Shaping an antibody against BhsA

How do you grip a surface that is acidic in one place and greasy right next door? That is the problem posed by this site on BhsA, the multiple stress resistance protein of Enterobacteriaceae. Its carboxylates and exposed backbone need polar partners if they are to give up their water, while its leucines and valines offer nonpolar surface to bury. Our binder is an antibody Fv. Every structure and effect here is a prediction, and none rests on a binding measurement.

Here is the target: MHTWLRFGEIEGISQSFAAVEVQSTPEGQQKVGTISANAGTNLGSLEEQLAQKADEMGAKSFRITSVTGPNTLHGTAVIYK

And here is the starting antibody: VH: QVQLVQSGAEVKKPGSSVKVSCKASGGSISSYFISWVRQAPGQGLEWMGWIWASVRYTNYAQKFQGRVIITADESSNTAYMELNSLKSEDTAVYYCAKLLRDRIGGRRVNYFGGFDIWGQGTMVTVSS VL: DIVLTQTPLSLPVSLGDQASISCRSSQSVVNSYGITYLHWYLQKPGQSPKLLIYKASNRFSGVPDRFSGSGSGTDFTLKISRVEAEDLGVYFCSQNVNQQQFTFGAGTKLELK

Modelled complex:
Amino acid sequence: MHTWLRFGEIEGISQSFAAVEVQSTPEGQQKVGTISANAGTNLGSLEEQLAQKADEMGAKSFRITSVTGPNTLHGTAVIYK
Amino acid sequence: QVQLVQSGAEVKKPGSSVKVSCKASGGSISSYFISWVRQAPGQGLEWMGWIWASVRYTNYAQKFQGRVIITADESSNTAYMELNSLKSEDTAVYYCAKLLRDRIGGRRVNYFGGFDIWGQGTMVTVSS
Amino acid sequence: DIVLTQTPLSLPVSLGDQASISCRSSQSVVNSYGITYLHWYLQKPGQSPKLLIYKASNRFSGVPDRFSGSGSGTDFTLKISRVEAEDLGVYFCSQNVNQQQFTFGAGTKLELK
């Protein structure tokens, strides 16, 4: 039995590694790239997928800049460090 | 404090169009989701559509698809709702409302609440 | 579309009564992450609607604690522990579980006997 299967219950670790969605260019951070994701019809799923990709890029935050849909959502975001 | 102030009442003839404005103060409209909701006299609330101003993404209720156009102008901090091909059953008070976005603990994205700020409403009367 | 059915449509009360208003949805309004997208509003005569409760049970800022929301899945309740004159008006529930489309219940009028 490995305790790593419970990572989702350790919010402090998740928060320290998780990029945060922002609504405007964050103070004291630099744009380091862009990311995109696809989702079905759920906008929250699109936002979560962009957050996951921001994490994979080591970003501190991300800002969604475009969305198309509504039935096959595609979104883009700027990422910051 | 965010406030939404709407344009004044309008009287329209059938077949014409109306464009209602919703000016934000106390914050930038580009940060908001602005929804339009109408209420016919003595009736309930009917959602028409919304705009995510910063990404220019709109979504409309099926009933209004093809007749409603929701836009935003960042330079004037104003959202607009235009309803075309007016009929007498379009007589209603039209509200703009800002969507509450809230982060629920441990989650890294903001999730929608209800509509936390409403405009005062704009009466649109369609009669010949 | 997700249909919200409110009961009762009219609820006559005396001041000081406990009141209970039901909202039932035709489909679950809880997303795959466990977030409930069911909200409550009060519209007083001649006024715009005002948010009372969001995400089933969260009181919006400035809402008295005599208002409480509960429920899950498809069945939701708004309770007022002691009705005051300022609570009279029409109560609406709404949902946006897909975060794109919104629907409203037909409303429940809270009025004096």
């Amino acid at each position: 039995m490995h305790t790593w299967l419970r990572f989702g219950e350790i919010e402090g670790i998740s928060q320290s590694f998780a990029a945060v969605e922002v609504q405007s260019t964050p103070e004291g951070q630099q744009k380091v790239g862009t990311i995109s994701a696809n989702a079905g019809t759920n906008l929250g799923s699109l936002e979560e997928q962009l957050a996951q990709k921001a994490d994979e890029m080591g970003a501190k935050s991300f800002r969604i800049t475009s969305v198309t849909g509504p039935n096959t959502l595609h979104g883009t975001a700027v990422i910051y460090k | 404090q965010v406030q939404l102030v709407q344009s004044g009442a309008e009287v329209k003839k059938p077949g014409s169009s109306v464009k209602v404005s919703c000016k934000a103060s106390g914050g930038s409209i580009s940060s908001y989701f602005i929804s339009w909701v109408r209420q016919a006299p003595g009736q309930g609330l009917e959602w028409m559509g919304w705009i995510w101003a910063s990404v220019r993404y709109t979504n409309y209720a099926q009933k209004f698809q093809g007749r409603v156009i929701i836009t935003a102008d960042e330079s004037s901090n104003t959202a607009y709702m235009e309803l075309n091909s007016l009929k007498s059953e379009d007589t209603a008070v039209y509200y703009c409302a800002k969507l509450l976005r809230d982060r629920i603990g441990g989650r890294r994205v903001n999730y929608f609440g209800g509509f936390d700020i409403w405009g005062q409403g704009t009466m649109v009367t369609v009669s010949s | 579309d997700i249909v919200l059915t409110q009961t009762p449509l009219s609820l006559p009360v005396s001041l000081g009564d406990q009141a209970s208003i039901s909202c039932r949805s035709s489909q679950s309004v809880v997303n795959s992450y466990g977030i409930t997208y069911l909200h409550w509003y009060l519209q007083k005569p001649g006024q715009s609607p005002k948010l009372l409760i969001y995400k089933a049970s969260n009181r919006f800022s400035g809402v008295p604690d005599r208002f409480s929301g509960s429920g899950s899945g498809t069945d939701f309740t708004l309770k007022i522990s002691r009705v005051e004159a300022e609570d009279l008006g029409v109560y609406f529930c709404s949902q946006n579980v897909n975060q794109q489309q919104f629907t409203f219940g037909a409303g429940t009028k809270l009025e004096l006997k």

Numbering runs sequentially along each chain. Antibody residues are marked heavy or light, and all others belong to BhsA. Each step mutates the incumbent, the best design so far.

We begin with heavy Ser54Asn and heavy Arg108Ala. The serine grazes Thr65. The arginine, in CDR-H3, lies against Ala18 and Ala51, pairs backbones with Glu21 and forms a salt bridge with Asp55. The step is computed to be unfavorable. The asparagine bonds to the backbone of Ile64, but the alanine hardly reaches Glu21 and the antibody shifts. Heavy Arg107 takes over Asp55, apparently without making up for the lost backbone bond and packing.

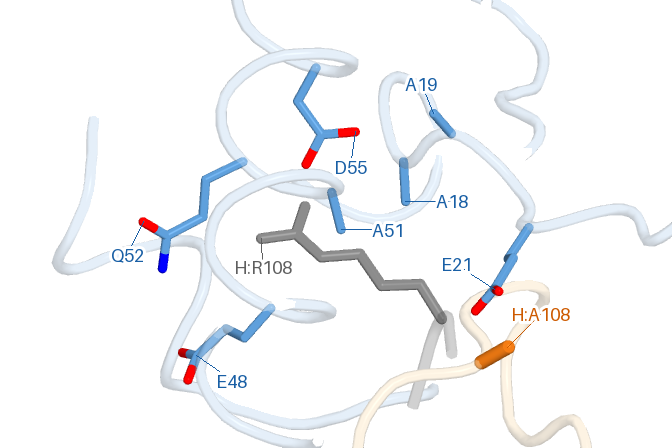
Heavy Arg108Ala near target Ala18, Glu21, Ala51 and Asp55, with the old side chain gray, the new one orange and the target blue. Each close-up shows one of several predicted models, with close polar atoms joined by dashes; the description keeps to bonds found in a majority of the models.

Next come light Tyr33Asn and light Gln101Trp. The tyrosine rests on Glu48, while the glutamine, in CDR-L3, has no regular partner. This variant is expected to be a stronger binder and becomes the incumbent. The asparagine lets go of the target, the tryptophan covers Thr41 and Pro70, and light Gln99 bonds to the backbone of Gly44. An indole against a proline ring is a plausible gain, though the two mutations are not tested apart.

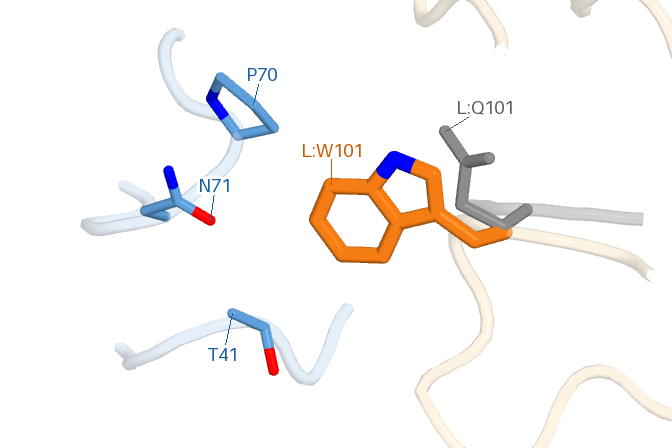
Light Gln101Trp beside target Thr41, Pro70 and Asn71.

Now take heavy Ser31Arg, Tyr57Asn, Gly106Tyr and Phe112Trp. The serine brushes Gln23, the tyrosine covers Val67 and Thr68, the glycine is free, and the phenylalanine meets Leu43. The set is computed to be strongly unfavorable. The asparagine holds Val67 but not Thr68, and the tryptophan bonds to Glu47, while heavy Arg101 loses its salt bridges to Glu21 and Glu47. The larger ring may be displacing that arginine.

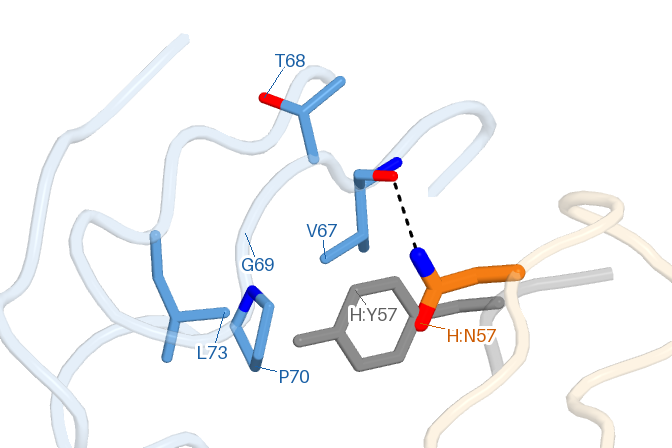
Heavy Tyr57Asn beside target Val67, Thr68 and Gly69.

Heavy Tyr57Arg replaces the same ring over Val67 and Thr68, and heavy Arg103Leu replaces a hydrogen bond donor to the Glu21 backbone. A much weaker binder is expected. The new arginine keeps only Val67, the leucine leans on Glu21, and the antibody moves, taking heavy Trp50 off Leu43. Both replacements of the tyrosine lose Thr68, which suggests that a flat ring suits this strand, although neither comes alone.

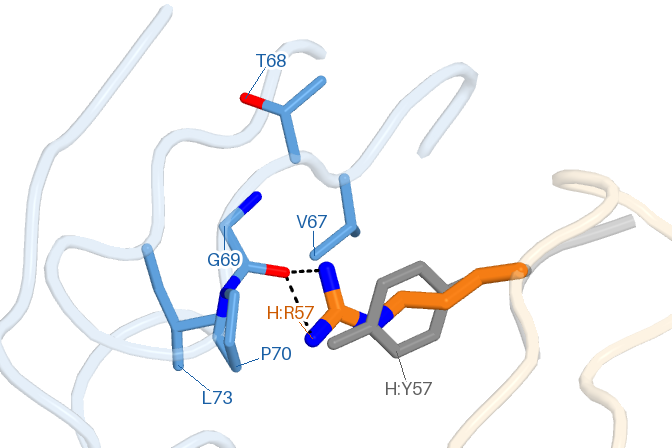
Heavy Tyr57Arg near target Val67 and Thr68, with the old binder overlaid on the new pose.

Consider heavy Ser28Ile, Phe33Asn and Ala53Pro. Of the original residues, only the phenylalanine reaches the target, just skimming Leu43. The step is computed to be favorable, and all three mutations carry forward. None of the new residues makes a lasting contact. Elsewhere, heavy Val55 gains a backbone bond with Val67, heavy Asn110 gains one to Glu21, and heavy Arg108 reaches Ala19, while contacts with Ile64 and Gly44 are trimmed. Altered loop shape may be responsible, since direct contacts do not explain it.

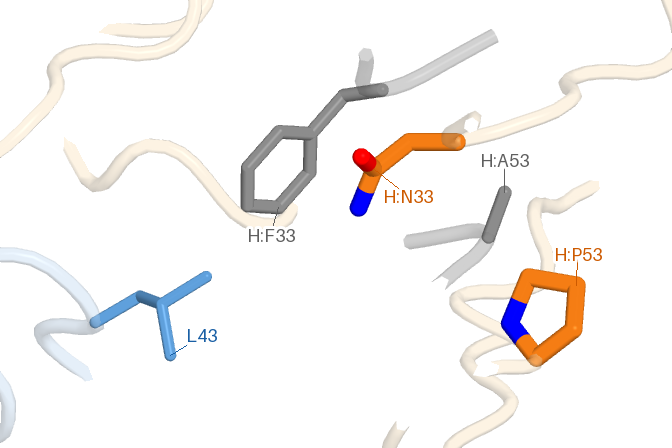
Heavy Phe33Asn and Ala53Pro with target Leu43.

We turn to heavy Arg56Tyr, Arg101His, Arg108Leu and Phe112Met. The first arginine skims Thr65 through Val67, the second holds Glu21, Gln23 and Glu47, and the third spans Ala18 through Glu21, Ala51 and Asp55. The phenylalanine sits on Leu43. The computed effect is roughly neutral, so the incumbent stays. The histidine and methionine disengage and the salt bridges go, but in a shifted pose the leucine lies on Glu21 and bonds through its backbone to Glu47. The contacts do not really explain why so much loss costs so little.

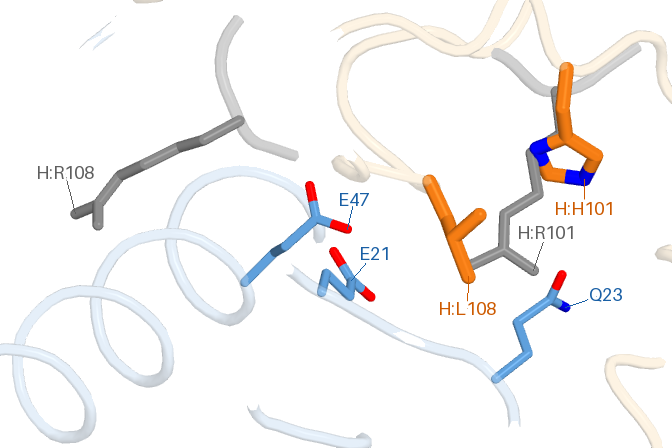
Heavy Arg108Leu and Arg101His near target Glu21, Gln23 and Glu47, with the old binder overlaid on the new pose.

Heavy Asn110Pro, Phe112Leu and Gly113Ser arrive with light Asn31Asp. The heavy asparagine has a backbone bond to Glu21, the phenylalanine meets Leu43, the glycine has no partner, and the light asparagine grazes Asn42. Predicted binding is about unchanged. Proline, lacking an amide hydrogen, trades the bond for packing against Glu21, and leucine still covers Leu43. These look like even exchanges, and none is kept.

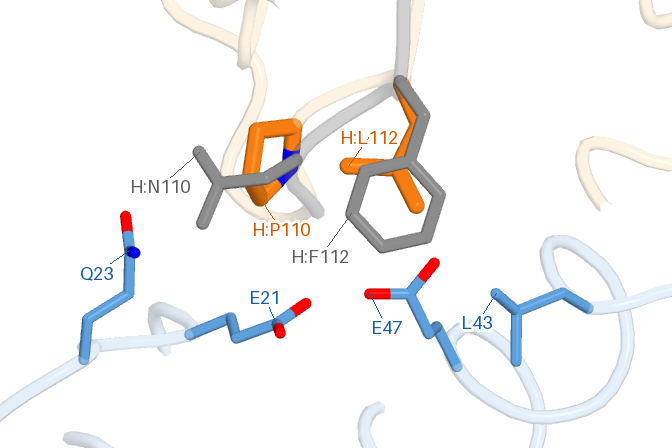
Heavy Asn110Pro and Phe112Leu around target Glu21 and Leu43.

What about heavy Arg108Pro with light Gln100Leu? The arginine holds the stretch from Ala18 to Glu21, plus Ala51 and Asp55. The glutamine bonds to the backbones of Thr41 and Pro70 and touches Leu73. This pair is expected to give a far weaker binder. The proline retains only Val20, and the leucine makes purely nonpolar contact with Thr41, Leu43 and Leu73. Losing hydrogen bonds to the target's backbone in two places is the likely cost.

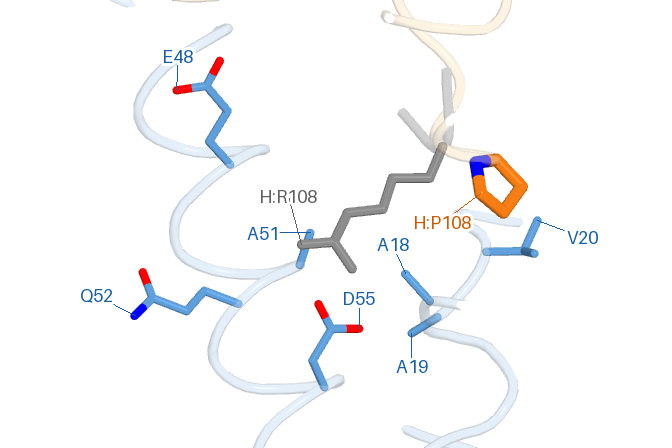
Heavy Arg108Pro among target Ala18, Val20, Ala51 and Asp55.

Heavy Arg108Ser replaces that same arginine, together with heavy Val55Lys, whose valine lies along Ile64 through Val67. The result is computed to be strongly unfavorable. The lysine keeps the backbone bond with Val67 and reaches Gln23, but abandons Thr65 and Ser66. The serine scarcely meets Glu21. Both heavy loops probably fit less closely.

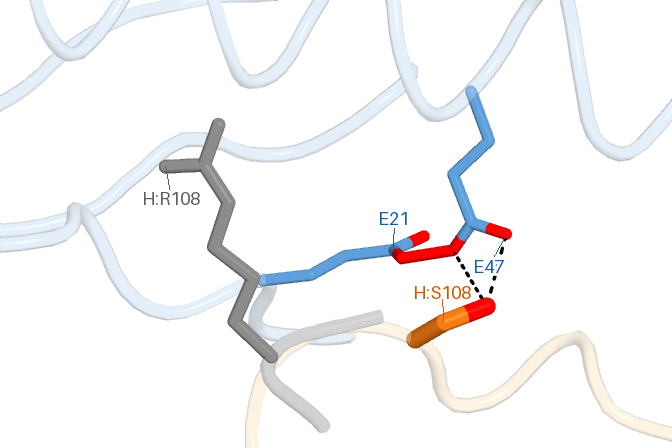
Heavy Arg108Ser near target Glu21 and Glu47, with the old binder overlaid on the new pose.

Heavy Arg108Thr again changes the partner of Glu21 and Asp55, now alongside light Gln99Phe, whose glutamine touches Leu43. We expect a weaker binder from the calculation. The phenylalanine adds Gly44, but the threonine only brushes Glu21 and Glu47, and heavy Val109 leaves Glu47 and Glu48. A looser CDR-H3 seems to outweigh the added packing.

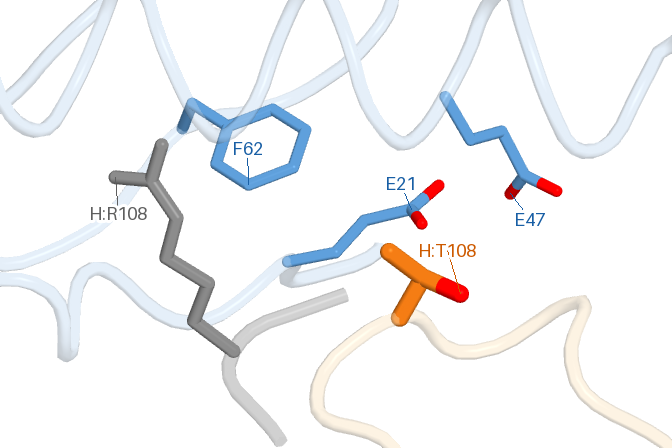
Heavy Arg108Thr near target Glu21, Glu47 and Phe62, with the old binder overlaid on the new pose.

The following step combines heavy Trp52Met, Arg101Thr, Arg103His and Val109Lys. The tryptophan covers Leu43 and Val67, the arginines between them hold Glu21, Gln23 and Glu47, and the valine rests on Glu47 and Glu48. The combination is computed to be unfavorable. The methionine just skims Leu43, and the other three lose steady contact. Even lysine finds no partner among these glutamates, suggesting that positive charge needs the right geometry to help.

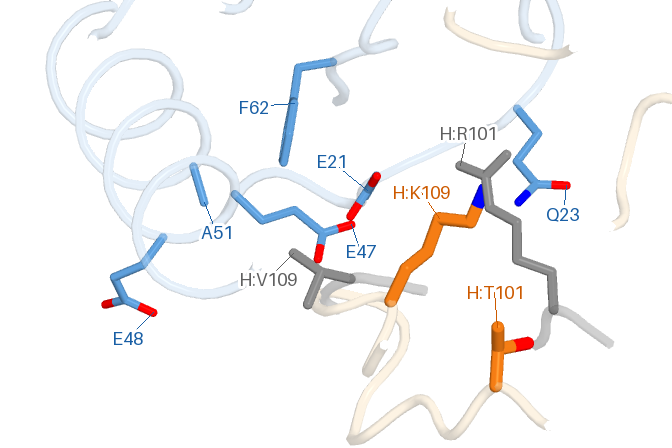
Heavy Val109Lys and Arg101Thr facing target Glu21, Gln23, Glu47 and Glu48.

Heavy Val109Ile and Tyr111His change the valine on Glu47 and Glu48 and a tyrosine that hydrogen bonds to Glu48. The variant is expected to bind about as well as the incumbent, which stays. The isoleucine extends to Ala51, while the histidine loses the bond. A small gain and a small loss may cancel.

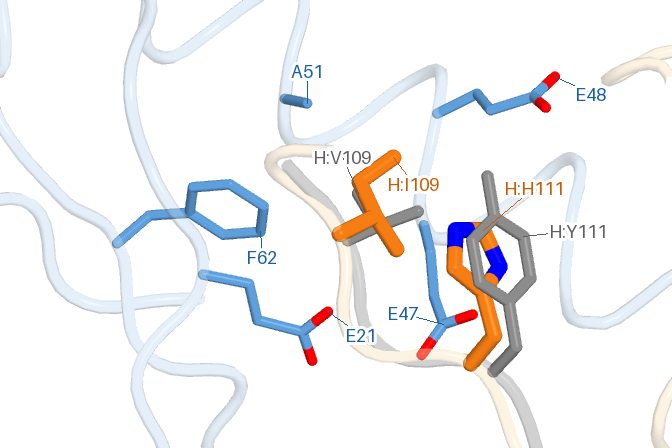
Heavy Val109Ile and Tyr111His beside target Glu47, Glu48 and Ala51.

Now we have light Asn31Asp, Ala56Val and Asn96Asp. Only the first of these positions touches the target, faintly, at Asn42. The step is computed to be essentially neutral and is set aside. Light Asp31 forms a hydrogen bond to Asn42, and the others remain unengaged. Such a bond may earn little more than the bonds to water it replaces.

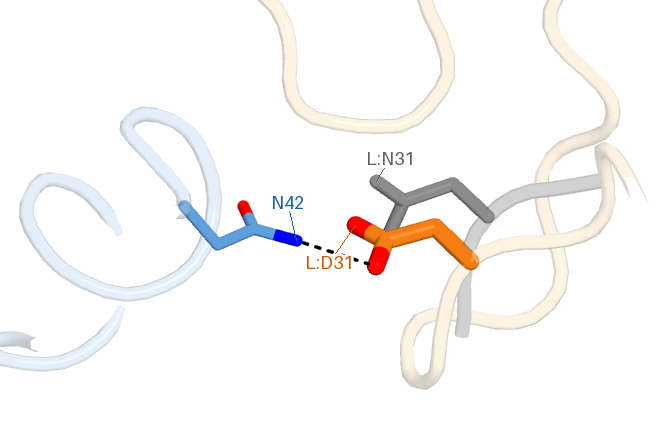
Light Asn31Asp next to target Asn42.

Heavy Arg101Ser and Asn110Gly replace the arginine bridging Glu21 and Glu47 and the asparagine whose backbone bonds to Glu21. This design is expected to be a weaker binder. The serine holds nothing, and the glycine merely grazes Glu47. Lost salt bridges and a more flexible loop could both contribute, though the earlier histidine variant gives up those bridges at no clear cost in a different pose.

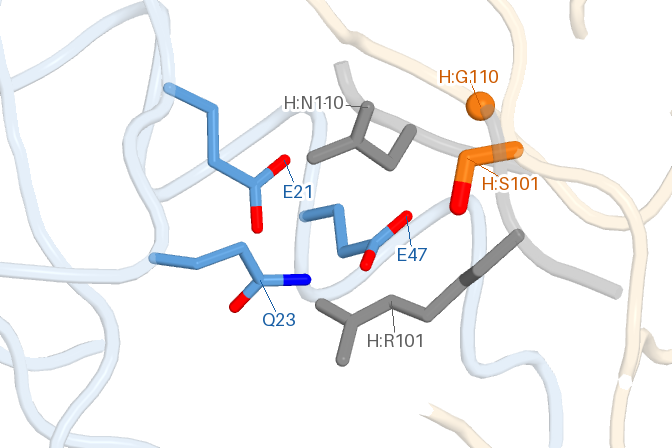
Heavy Arg101Ser and Asn110Gly with target Glu21, Gln23 and Glu47.

Heavy Gly105Pro and Asn110Phe come with light Asn31Asp and Ala56Val. The heavy asparagine bonds to Glu21, the light one brushes Asn42, and the other two positions have no partner. The set is computed to be favorable and becomes the incumbent. The phenylalanine keeps the backbone bond and spreads over Glu21, Val22 and Gln23, while the aspartate bonds to Asn42. Since both light mutations appear in a neutral step, the ring is the likeliest contributor, although the proline may stiffen the loop without touching BhsA.

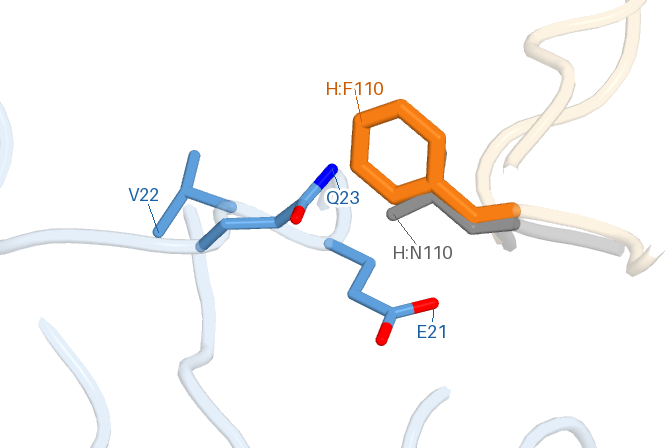
Heavy Asn110Phe alongside target Glu21, Val22 and Gln23.

Then come heavy Arg108Asp and Val109Ile, with light Asp31Phe and Trp101Tyr. The arginine spans Ala18 through Glu21, Ala51 and Asp55, and the valine meets Glu21, Glu47 and Glu48. The aspartate bonds to Asn42, and the tryptophan covers Thr41 and Pro70. Little change in binding is predicted, and the incumbent remains. Heavy Asp108 loses the salt bridge but keeps Val20 and the backbone bond with Glu21, and the isoleucine reaches Phe17 and Phe62. The tyrosine makes only faint contact, which light Phe31 may offset by covering Asn42, Gly44, Ser45 and Glu48.

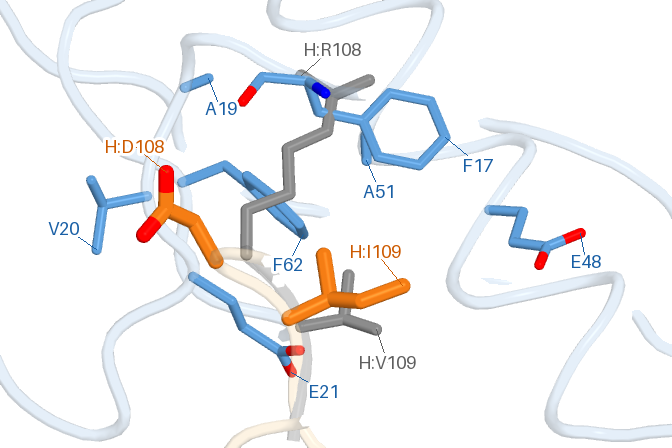
Heavy Arg108Asp and Val109Ile among target Phe17, Val20, Glu21 and Phe62.

The best design therefore carries heavy Ser28Ile, Phe33Asn, Ala53Pro, Gly105Pro and Asn110Phe, with light Asn31Asp, Tyr33Asn, Ala56Val and Gln101Trp. Its interface is modelled with confidence, and it is expected to be a far stronger binder than the start.

Here is its sequence: VH: QVQLVQSGAEVKKPGSSVKVSCKASGGIISSYNISWVRQAPGQGLEWMGWIWPSVRYTNYAQKFQGRVIITADESSNTAYMELNSLKSEDTAVYYCAKLLRDRIPGRRVFYFGGFDIWGQGTMVTVSS VL: DIVLTQTPLSLPVSLGDQASISCRSSQSVVDSNGITYLHWYLQKPGQSPKLLIYKVSNRFSGVPDRFSGSGSGTDFTLKISRVEAEDLGVYFCSQNVNQQWFTFGAGTKLELK

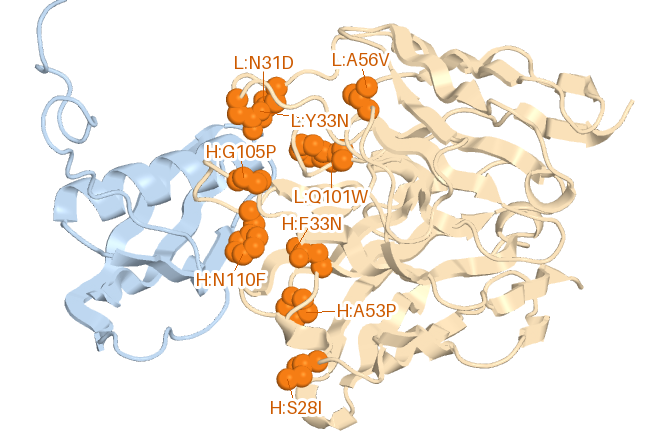
The whole final complex, with BhsA pale blue, the antibody pale orange and the side chains that differ from the start as orange spheres.

So what does BhsA want? On the nonpolar side, the predictions favor heavy Trp50 and Trp52 around Leu43, with compact heavy Val55 and aromatic heavy Tyr57 along the strand bearing Val67. They favor broad rings at heavy 110, over Glu21 through Gln23, and at light 101, over Thr41 and Pro70, beside a polar light Gln100 that bonds to the target's backbone. All of this is inferred from mutations made in groups.

On the acidic side, the predictions favor arginines at heavy 101, 103 and 108, but charge is only part of it. At heavy 108, the leucine and aspartate variants have a backbone hydrogen bond to the target and hold level, whereas the alanine, proline, serine and threonine variants lack one and fall behind. The changes to avoid, by these predictions, are those that undo backbone bonds or the bridges to Glu21 and Glu47 without compensation, remove the ring at heavy 57, or put lysine where heavy Val55 and Val109 sit against the target.